# Shaping a nanobody against a Mycobacteroides DUF4333 protein

A tyrosine on a β-strand is the only aromatic residue of the site studied here, a surface of helix and strand on a DUF4333 domain-containing protein from Mycobacteroides. All structures and binding effects were computed, and none was measured.

Target sequence: MAEIPKSQLESDLKQAIKAKTGTSMRTVECKGPLKGQIGFKQYCVATAETDGSSAGVEVTATSVKGDGIDYDIEFVPAS

Starting nanobody: EVQLVESGGGLVQAGGSLRLSCVASGITISDDTLAWYRQPPGNERDWVATILPYGTNYADSVKGRFTVSRDNAKNTLYLQMNSLEPEDTATYYCWDVMAEIWGQGTLVTVSS

Backbone model:
């Protein structure tokens, strides 16, 4: 897969964050797509449903497959 | 009624491999986000891995050793666990994030 488009990455990350943390996100806004290049980093902002708080999300592509891209998620503390 | 049922747990020696299954009924999981969690004895449930429509992600402690996949024809989620360590001993649960449904769990014991 050459990339996960921006809107699909945003939709996936809402679910990935809920899966990892149990926390529902109101929005996830990414700066762009996740390119299918190992080590590619994309930066997003996630806003929590419960209190409207926001956190940075760094997404790193780790494996590229025909129908998807594996990636790591890391929360970046607000600066 | 929506159910997730894990299976494939057991006793395995360190360095061994095991494949867990999570069979869904009452829903189709082909486009769902599903996760594996594990609960070591006497500890809280820890996130292990997630499968999403467009990708997967893994906890650092299992990356490179565990692989999550799904078989849409069998409505089944899998967790392939390789290079098992005693620290992987836990009850493993699957969770459908969208339906908010947990399975009953399957016990994995890794002996040294």
């Amino acid at each position: 897969m050459a990339e996960i488009p921006k809107s699909q990455l945003e939709s996936d990350l809402k679910q990935a964050i809920k899966a990892k943390t149990g926390t529902s996100m109101r929005t996830v806004e990414c700066k762009g797509p996740l390119k299918g290049q190992i080590g590619f980093k994309q930066y997003c902002v996630a806003t929590a449903e419960t209190d409207g708080s926001s956190a940075g999300v760094e997404v790193t592509a780790t494996s590229v497959k025909g129908d998807g891209i594996d990636y790591d998620i890391e929360f970046v503390p607000a600066s | 009624e929506v159910q997730l049922v894990e299976s494939g747990g057991g006793l395995v020696q360190a360095g061994g491999s095991l494949r867990l299954s999570c069979v869904a009924s009452g829903i189709t999981i082909s486009d769902d986000t599903l996760a594996w969690y594990r609960q070591p004895p006497g500890n809280e449930r820890d996130w292990v891995a997630t499968i999403l429509p467009y990708g997967t992600n893994y906890a650092d402690s299992v990356k490179g050793r565990f692989t999550v996949s799904r078989d849409n024809a069998k409505n089944t989620l899998y967790l392939q666990m390789n290079s098992l360590e005693p620290e992987d001993t836990a009850t493993y649960y699957c969770w459908d994030v969208m339906a908010e449904i947990w399975g009953q769990g399957t016990l994995v014991t890794v002996s040294s």

Residues are numbered sequentially along each chain, not by an antibody scheme. In the starting design, the first lead, the binder's CDR2 formed backbone hydrogen bonds with target strand residues I69 and Y71. All three CDRs and part of the framework met the target helix between Q8 and K20.

## 1. S30A/Y54R/V97T/M98K

The binder bearing S30A/Y54R/V97T/M98K was predicted to engage the target about as tightly as the starting design, which remained the lead. In CDR2, R54 kept the tyrosine's contacts with target I4, Q8 and I69, and traded those with M1 and D12 for hydrogen bonds to the E3 and D67 backbone. Both CDR3 mutations gave up helix packing, while binder position 30 made no lasting contact. Gains and losses may have cancelled.

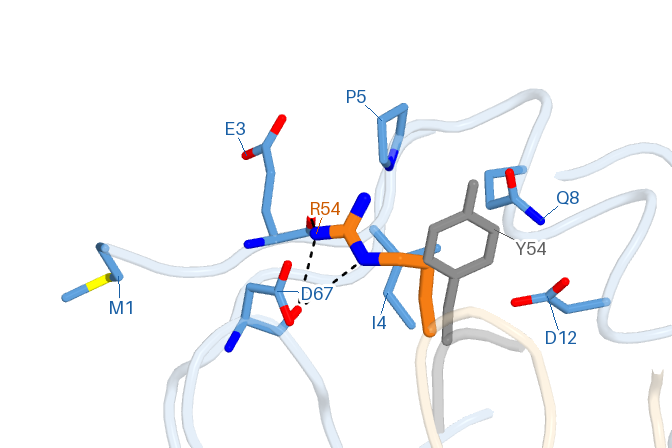
Y54R, with the old side chain gray, the new one orange, and target residues including E3, I4, Q8 and D67 blue. Each close-up shows one of several predicted models, with close polar atoms joined by dashes; the text counts only contacts that most of the models share.

## 2. L52N

Introducing L52N gave far looser predicted binding. The CDR2 leucine had rested against target helix residues D12, Q15 and A16, and the mutant could not be placed reliably. A polar amide probably substitutes poorly for that nonpolar packing.

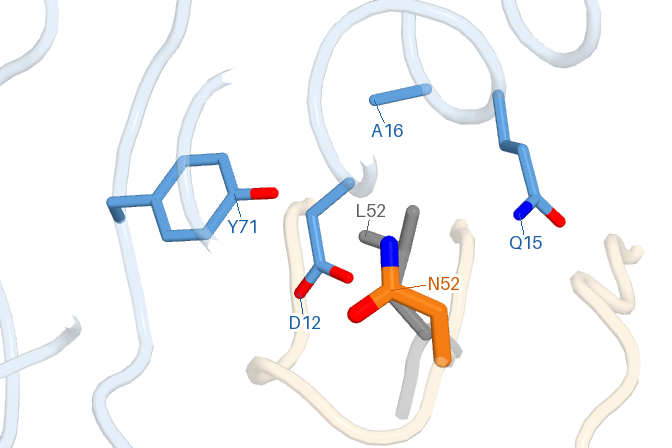
L52N laid onto the lead's pose, beside target D12, Q15 and A16.

## 3. T50Q/P53S

T50Q/P53S decreased the binder's computed affinity. In CDR2, Q50 retained the threonine's contact with target A19, added packing against A16 and hydrogen-bonded to the A16 and K20 backbone. Binder S53 lost the proline's faint contact with target D12 and D67. These contacts do not readily explain the decline.

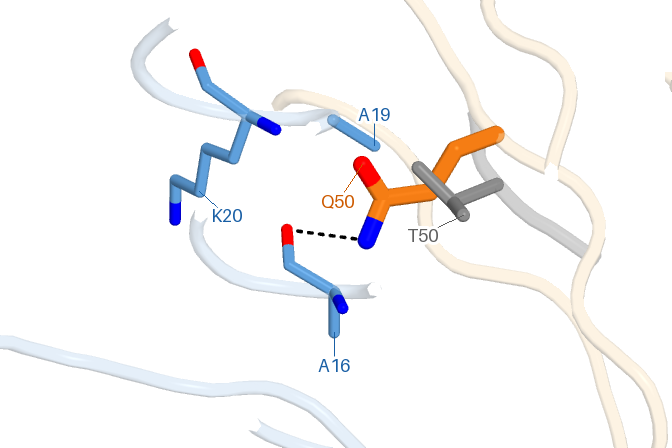
T50Q beside target A16, A19 and K20.

## 4. L52N/W95Y

For predicted binding, L52N/W95Y was strongly detrimental. No dependable complex emerged once the CDR2 leucine and the CDR3 tryptophan, which had covered target K18 and A19, were replaced. Because L52N alone caused a large loss, the effect of W95Y remained unknown.

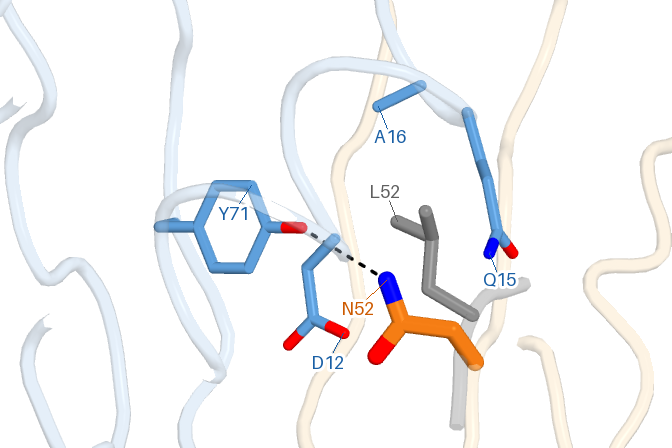
L52N near target D12, Q15, A16 and Y71.

## 5. P53D/Y54F/N57Y/V97F

The P53D/Y54F/N57Y/V97F mutant was expected to hold the target far less tightly than the current lead, and its position was uncertain. Binder D53 may have been repelled by target D12 and D67, or the new rings at binder positions 57 and 97 may have crowded the interface.

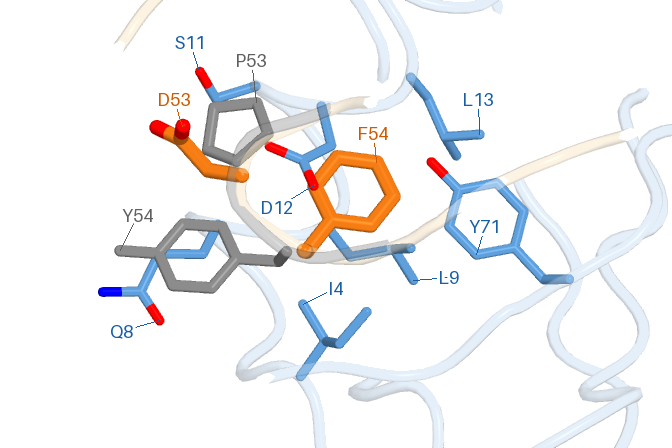
Y54F and P53D laid onto the lead's pose, near target I4, Q8 and D12.

## 6. T28S/N57D/V97P/E100Q

With T28S/N57D/V97P/E100Q, modelled binding became looser. Binder D57 packed against target I73 but lay near the like-charged D72, and Q100 in CDR3 lost the salt bridge to target K18. Binder P97 preserved the valine's contacts and position 28 stayed unengaged, making electrostatics the likelier cause.

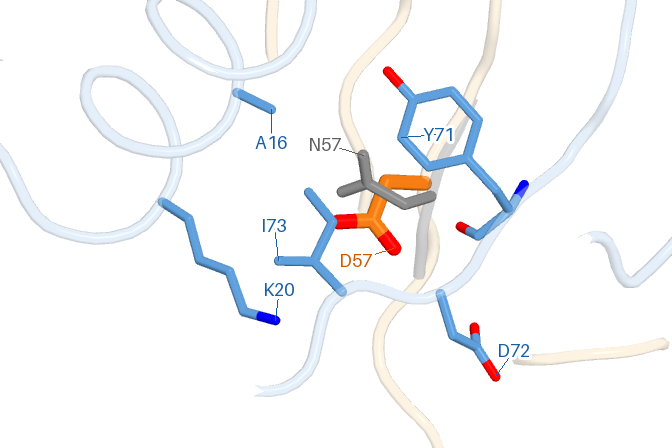
N57D beside target Y71, D72 and I73.

## 7. G55W

Introducing G55W sharply decreased predicted affinity and left no trustworthy binding mode. The CDR2 glycine had grazed target D12, I69, D70 and Y71, lying between helix and strand where an indole probably had no room.

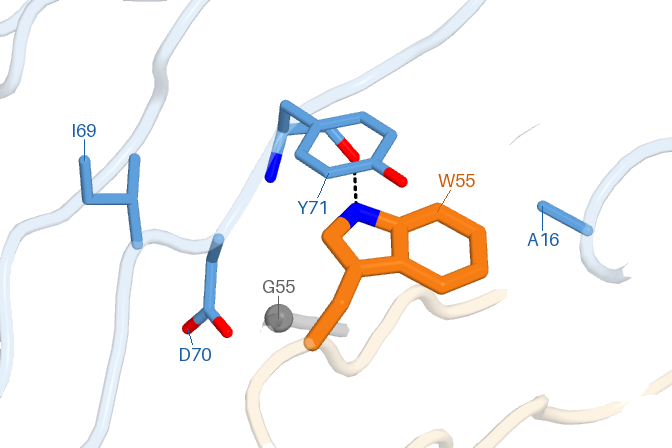
G55W among target A16, I69, D70 and Y71.

## 8. N57V

N57V was highly beneficial for predicted binding, and this mutant became the current lead. The CDR2 asparagine had only brushed target A16, Y71 and I73, whereas valine packed against Y71 and I73. A compact hydrophobic group apparently suited this nonpolar patch, outweighing the loss of a hydrogen bond from binder T56 to target D70 and of packing between binder V97 and target A19.

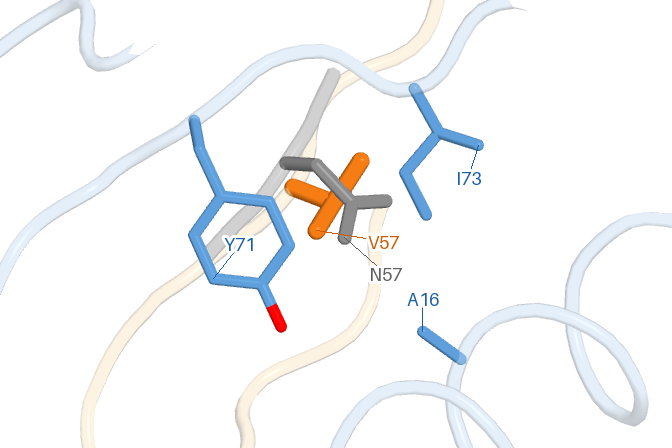
N57V beside target A16, Y71 and I73.

## 9. Y54N/G55N/V57S/E100Y

The binder carrying Y54N/G55N/V57S/E100Y was computed to bind far more weakly than the current lead, with no settled orientation. It lacked the CDR2 ring, glycine and valine, as well as the charge that paired with target K18, so no single cause could be assigned.

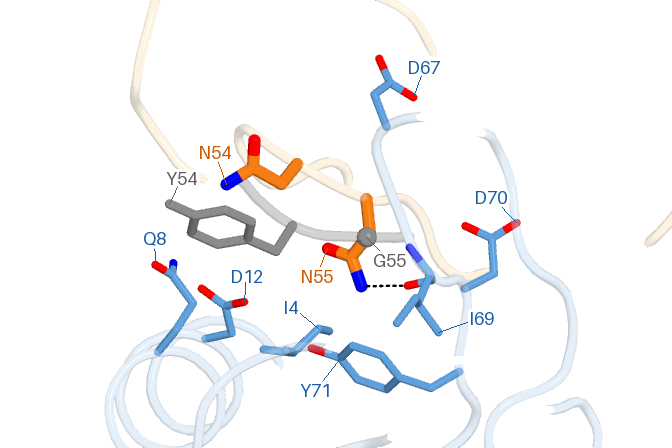
Y54N and G55N near target I4, Q8, D12 and I69.

## 10. T33A/G55I

T33A/G55I led to much looser predicted binding and an unresolved complex. In CDR1, T33 had leaned on target Q15, while binder G55 had skimmed target I69 and D70. Crowding by isoleucine would agree with the G55W result, although the alanine may have contributed.

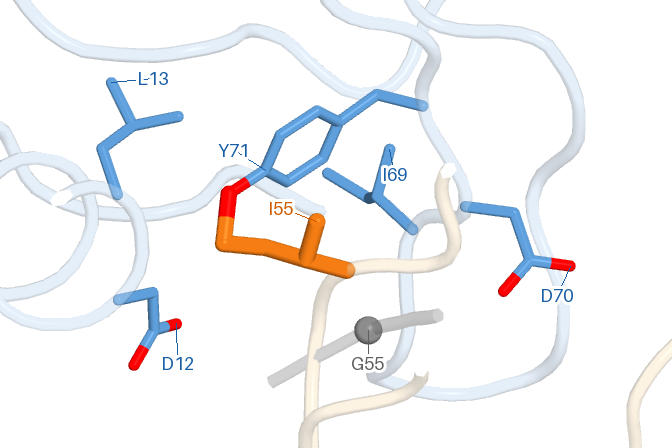
G55I among target D12, I69, D70 and Y71.

## 11. L52H/T56H/V57K/V97Q

Introducing L52H/T56H/V57K/V97Q greatly reduced computed affinity, and the mutant's contacts could not be established. Polar or charged groups replaced binder L52 and V97 on the target helix and binder V57 on the strand, plausibly undoing nonpolar packing on both surfaces.

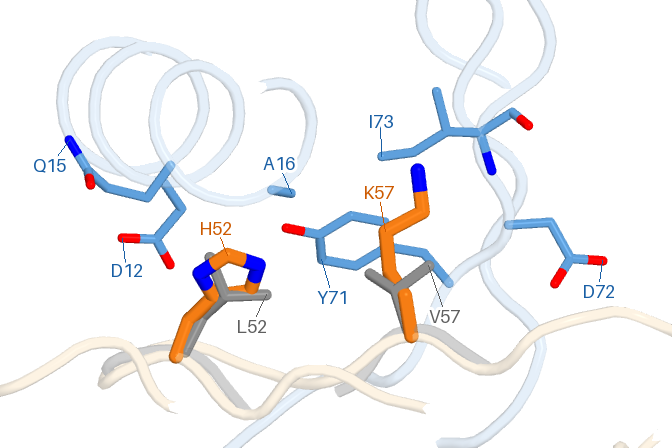
L52H and V57K laid onto the lead's pose, near target Q15, A16, Y71 and I73.

## 12. T33S/T56S

For modelled binding, T33S/T56S was beneficial, and both mutations joined N57V in the current lead. Each removed a methyl group, yet binder S33 still met target Q15 and binder S56 kept its backbone hydrogen bonds to target D70 and Y71. Binder W47, V97 and E100 gained packing against target A19, Q15 and K18, respectively, suggesting a closer seating on the helix.

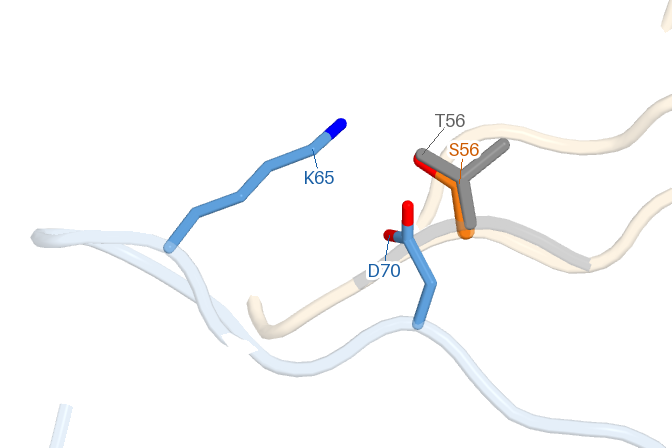
T56S beside target K65 and D70.

## 13. S30A/P53R/Y54F/M98T

The S30A/P53R/Y54F/M98T mutant was predicted to engage the target more tightly than the current lead, and replaced it. Binder R53, which has the backbone NH that proline lacks, formed a main-chain hydrogen bond to target D12. In CDR3, T98 hydrogen-bonded to target Q15, where methionine had only packed. Binder F54 still covered target M1, I4 and Q8, binder A30 stayed unengaged, and binder W95 lost target A19. The new hydrogen bonds may explain the gain, though neither was isolated.

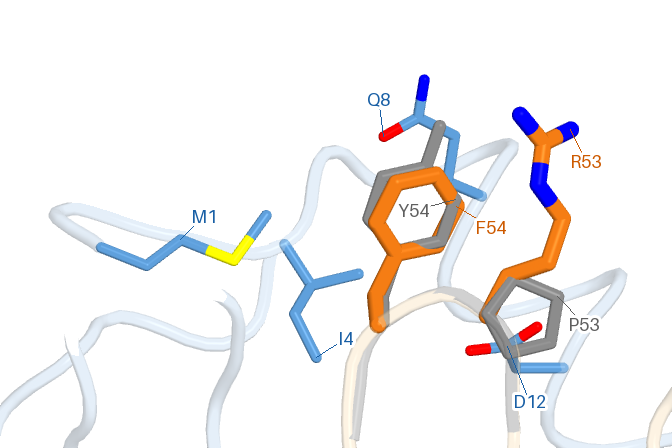
Y54F and P53R beside target M1, I4, Q8 and D12.

## 14. S33Q/F54I

With S33Q/F54I, predicted binding was far looser and no convincing arrangement was found. Isoleucine may have fitted poorly where the flat ring had lain against target M1, I4 and Q8, or the longer glutamine may have crowded target Q15.

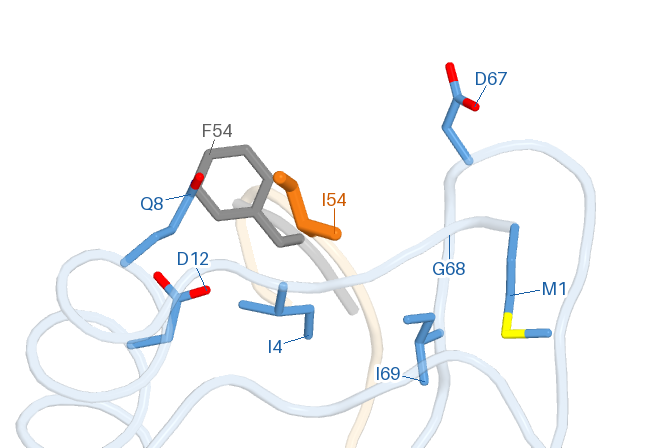
F54I near target M1, I4, Q8 and I69.

## 15. G55T

G55T greatly decreased the binder's expected affinity. Unlike glycine, threonine hydrogen-bonded to the target I69 backbone and packed against Y71. However, binder L52 lost target Q15 and A16, and binder R53 lost its bond to target D12. Even a small side chain seemed to lever CDR2 off the helix.

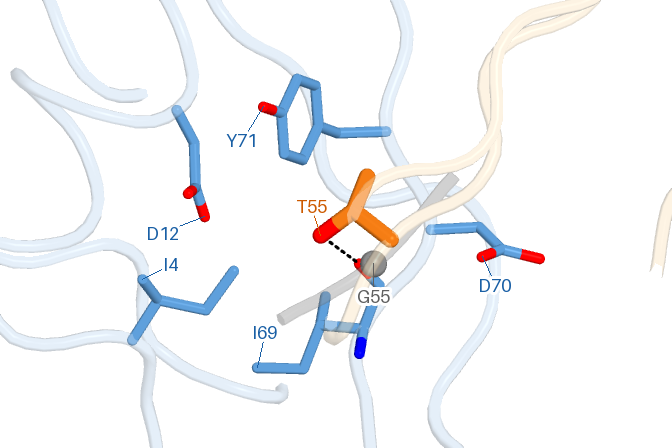
G55T among target D12, I69, D70 and Y71.

## 16. T50M/V57A

T50M/V57A was severely detrimental to computed binding. Binder A57 retained only a glancing contact with target Y71 and none with I73. Binder M50 lay against target A16 and K20 instead of A19, which binder W47 also lost. Alanine was probably too small for the strand patch, and methionine may have disturbed the helix contacts.

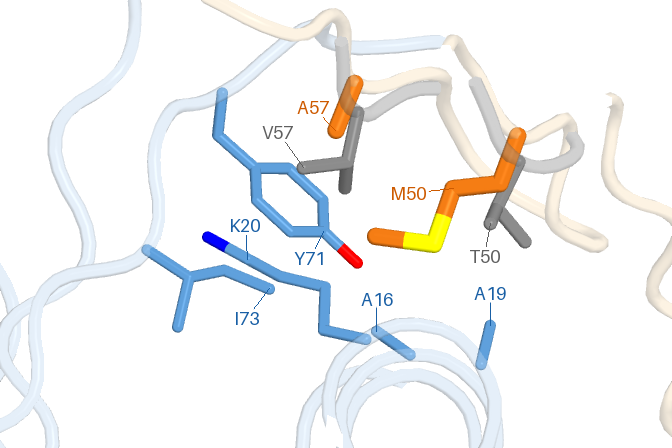
T50M and V57A near target A16, A19, K20, Y71 and I73.

## 17. S56L/Y58S

The binder bearing S56L/Y58S was predicted to bind less tightly than the current lead. In CDR2, L56 kept the backbone hydrogen bonds and added packing against target D70, while position 58 exchanged a marginal contact with target D70 for one with D72. Binder R53 lost its bond to target D12, perhaps reflecting an unfavorable shift of the loop.

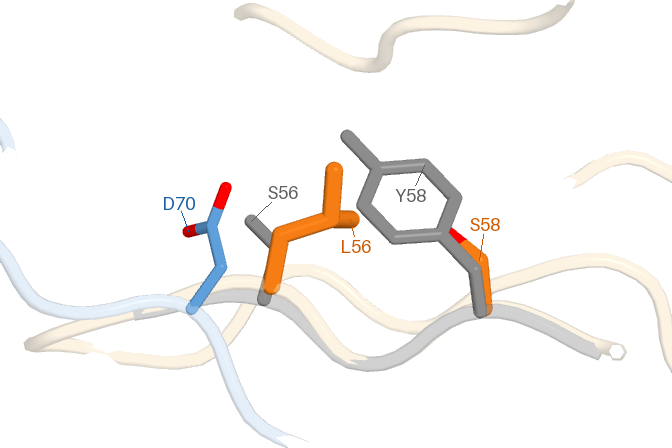
S56L and Y58S beside target D70.

## 18. F54Y

Introducing F54Y left predicted binding about steady, and the current lead kept phenylalanine. Tyrosine preserved the ring's contacts and added a hydrogen bond to target Q8, which may merely have replaced bonds to water. The gain in mutant 13 therefore probably arose from its other mutations.

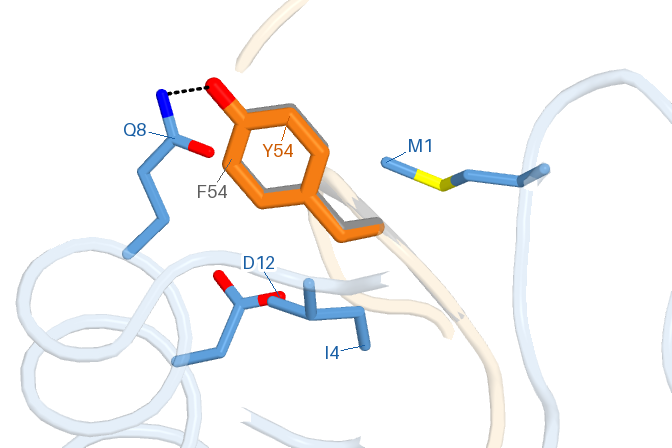
F54Y beside target M1, I4, Q8 and D12.

## 19. G55W

Placed in the current lead, G55W again decreased computed affinity sharply and gave no credible complex. The glycine still lay close to target D12, I69 and D70, and the intervening mutations had apparently opened no space there.

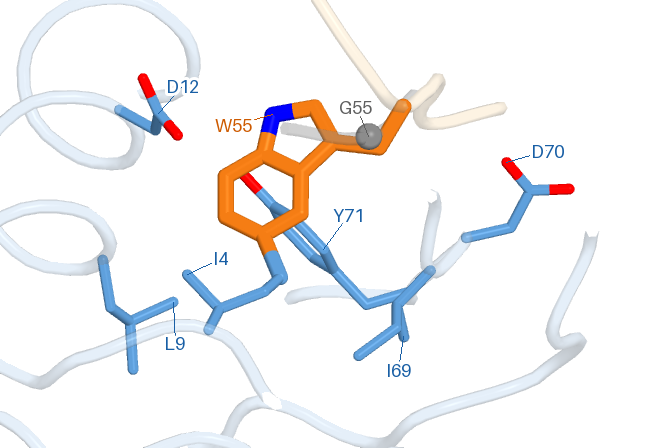
G55W among target I4, D12, I69 and Y71.

## The best design and what the target favors

The best design was mutant 13, which carried S30A/T33S/P53R/Y54F/T56S/N57V/M98T relative to the start. It was predicted to bind far more tightly than the starting nanobody, through a confidently modelled interface.

Final sequence: EVQLVESGGGLVQAGGSLRLSCVASGITIADDSLAWYRQPPGNERDWVATILRFGSVYADSVKGRFTVSRDNAKNTLYLQMNSLEPEDTATYYCWDVTAEIWGQGTLVTVSS

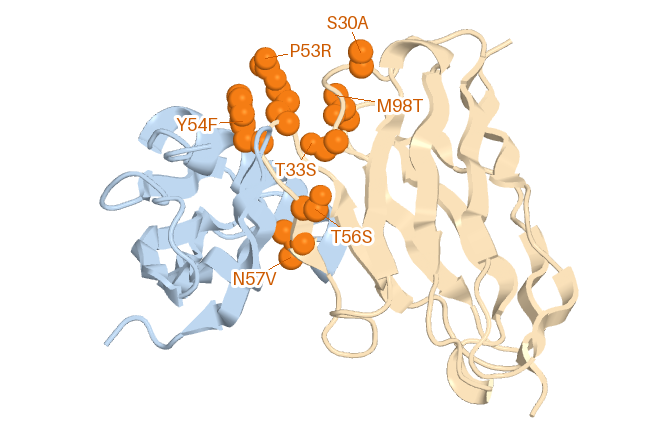
The final complex, with the target pale blue, the binder pale orange and side chains differing from the start as orange spheres.

The predictions favored a CDR2 that bridged helix and strand, with the backbone of binder positions 54 and 56 bonded to target I69 and Y71. Within this loop they preferred leucine at 52 against the helix, glycine at 55, and valine at 57 against target Y71 and I73, the only gain traced to a single mutation. Phenylalanine and tyrosine served about equally at binder position 54, where arginine was also tolerated in combination.

Around this core, serines at binder positions 33 and 56, arginine at 53 and threonine at 98 were favored, although only within combined mutations. Binder Y37, W47, T50, W95 and V97 covered the target helix around K18 to K20, while binder K63 and E100 formed salt bridges with target D72 and K18.

The predictions disfavored every side chain tried at binder position 55 and polar replacements at 52. Less directly, they argued against longer residues at 50, charged, bulky or undersized residues at 57, and loss of the acid at 100. Added local contacts did not ensure tighter predicted binding, particularly when CDR2 gave up part of its hold on the helix.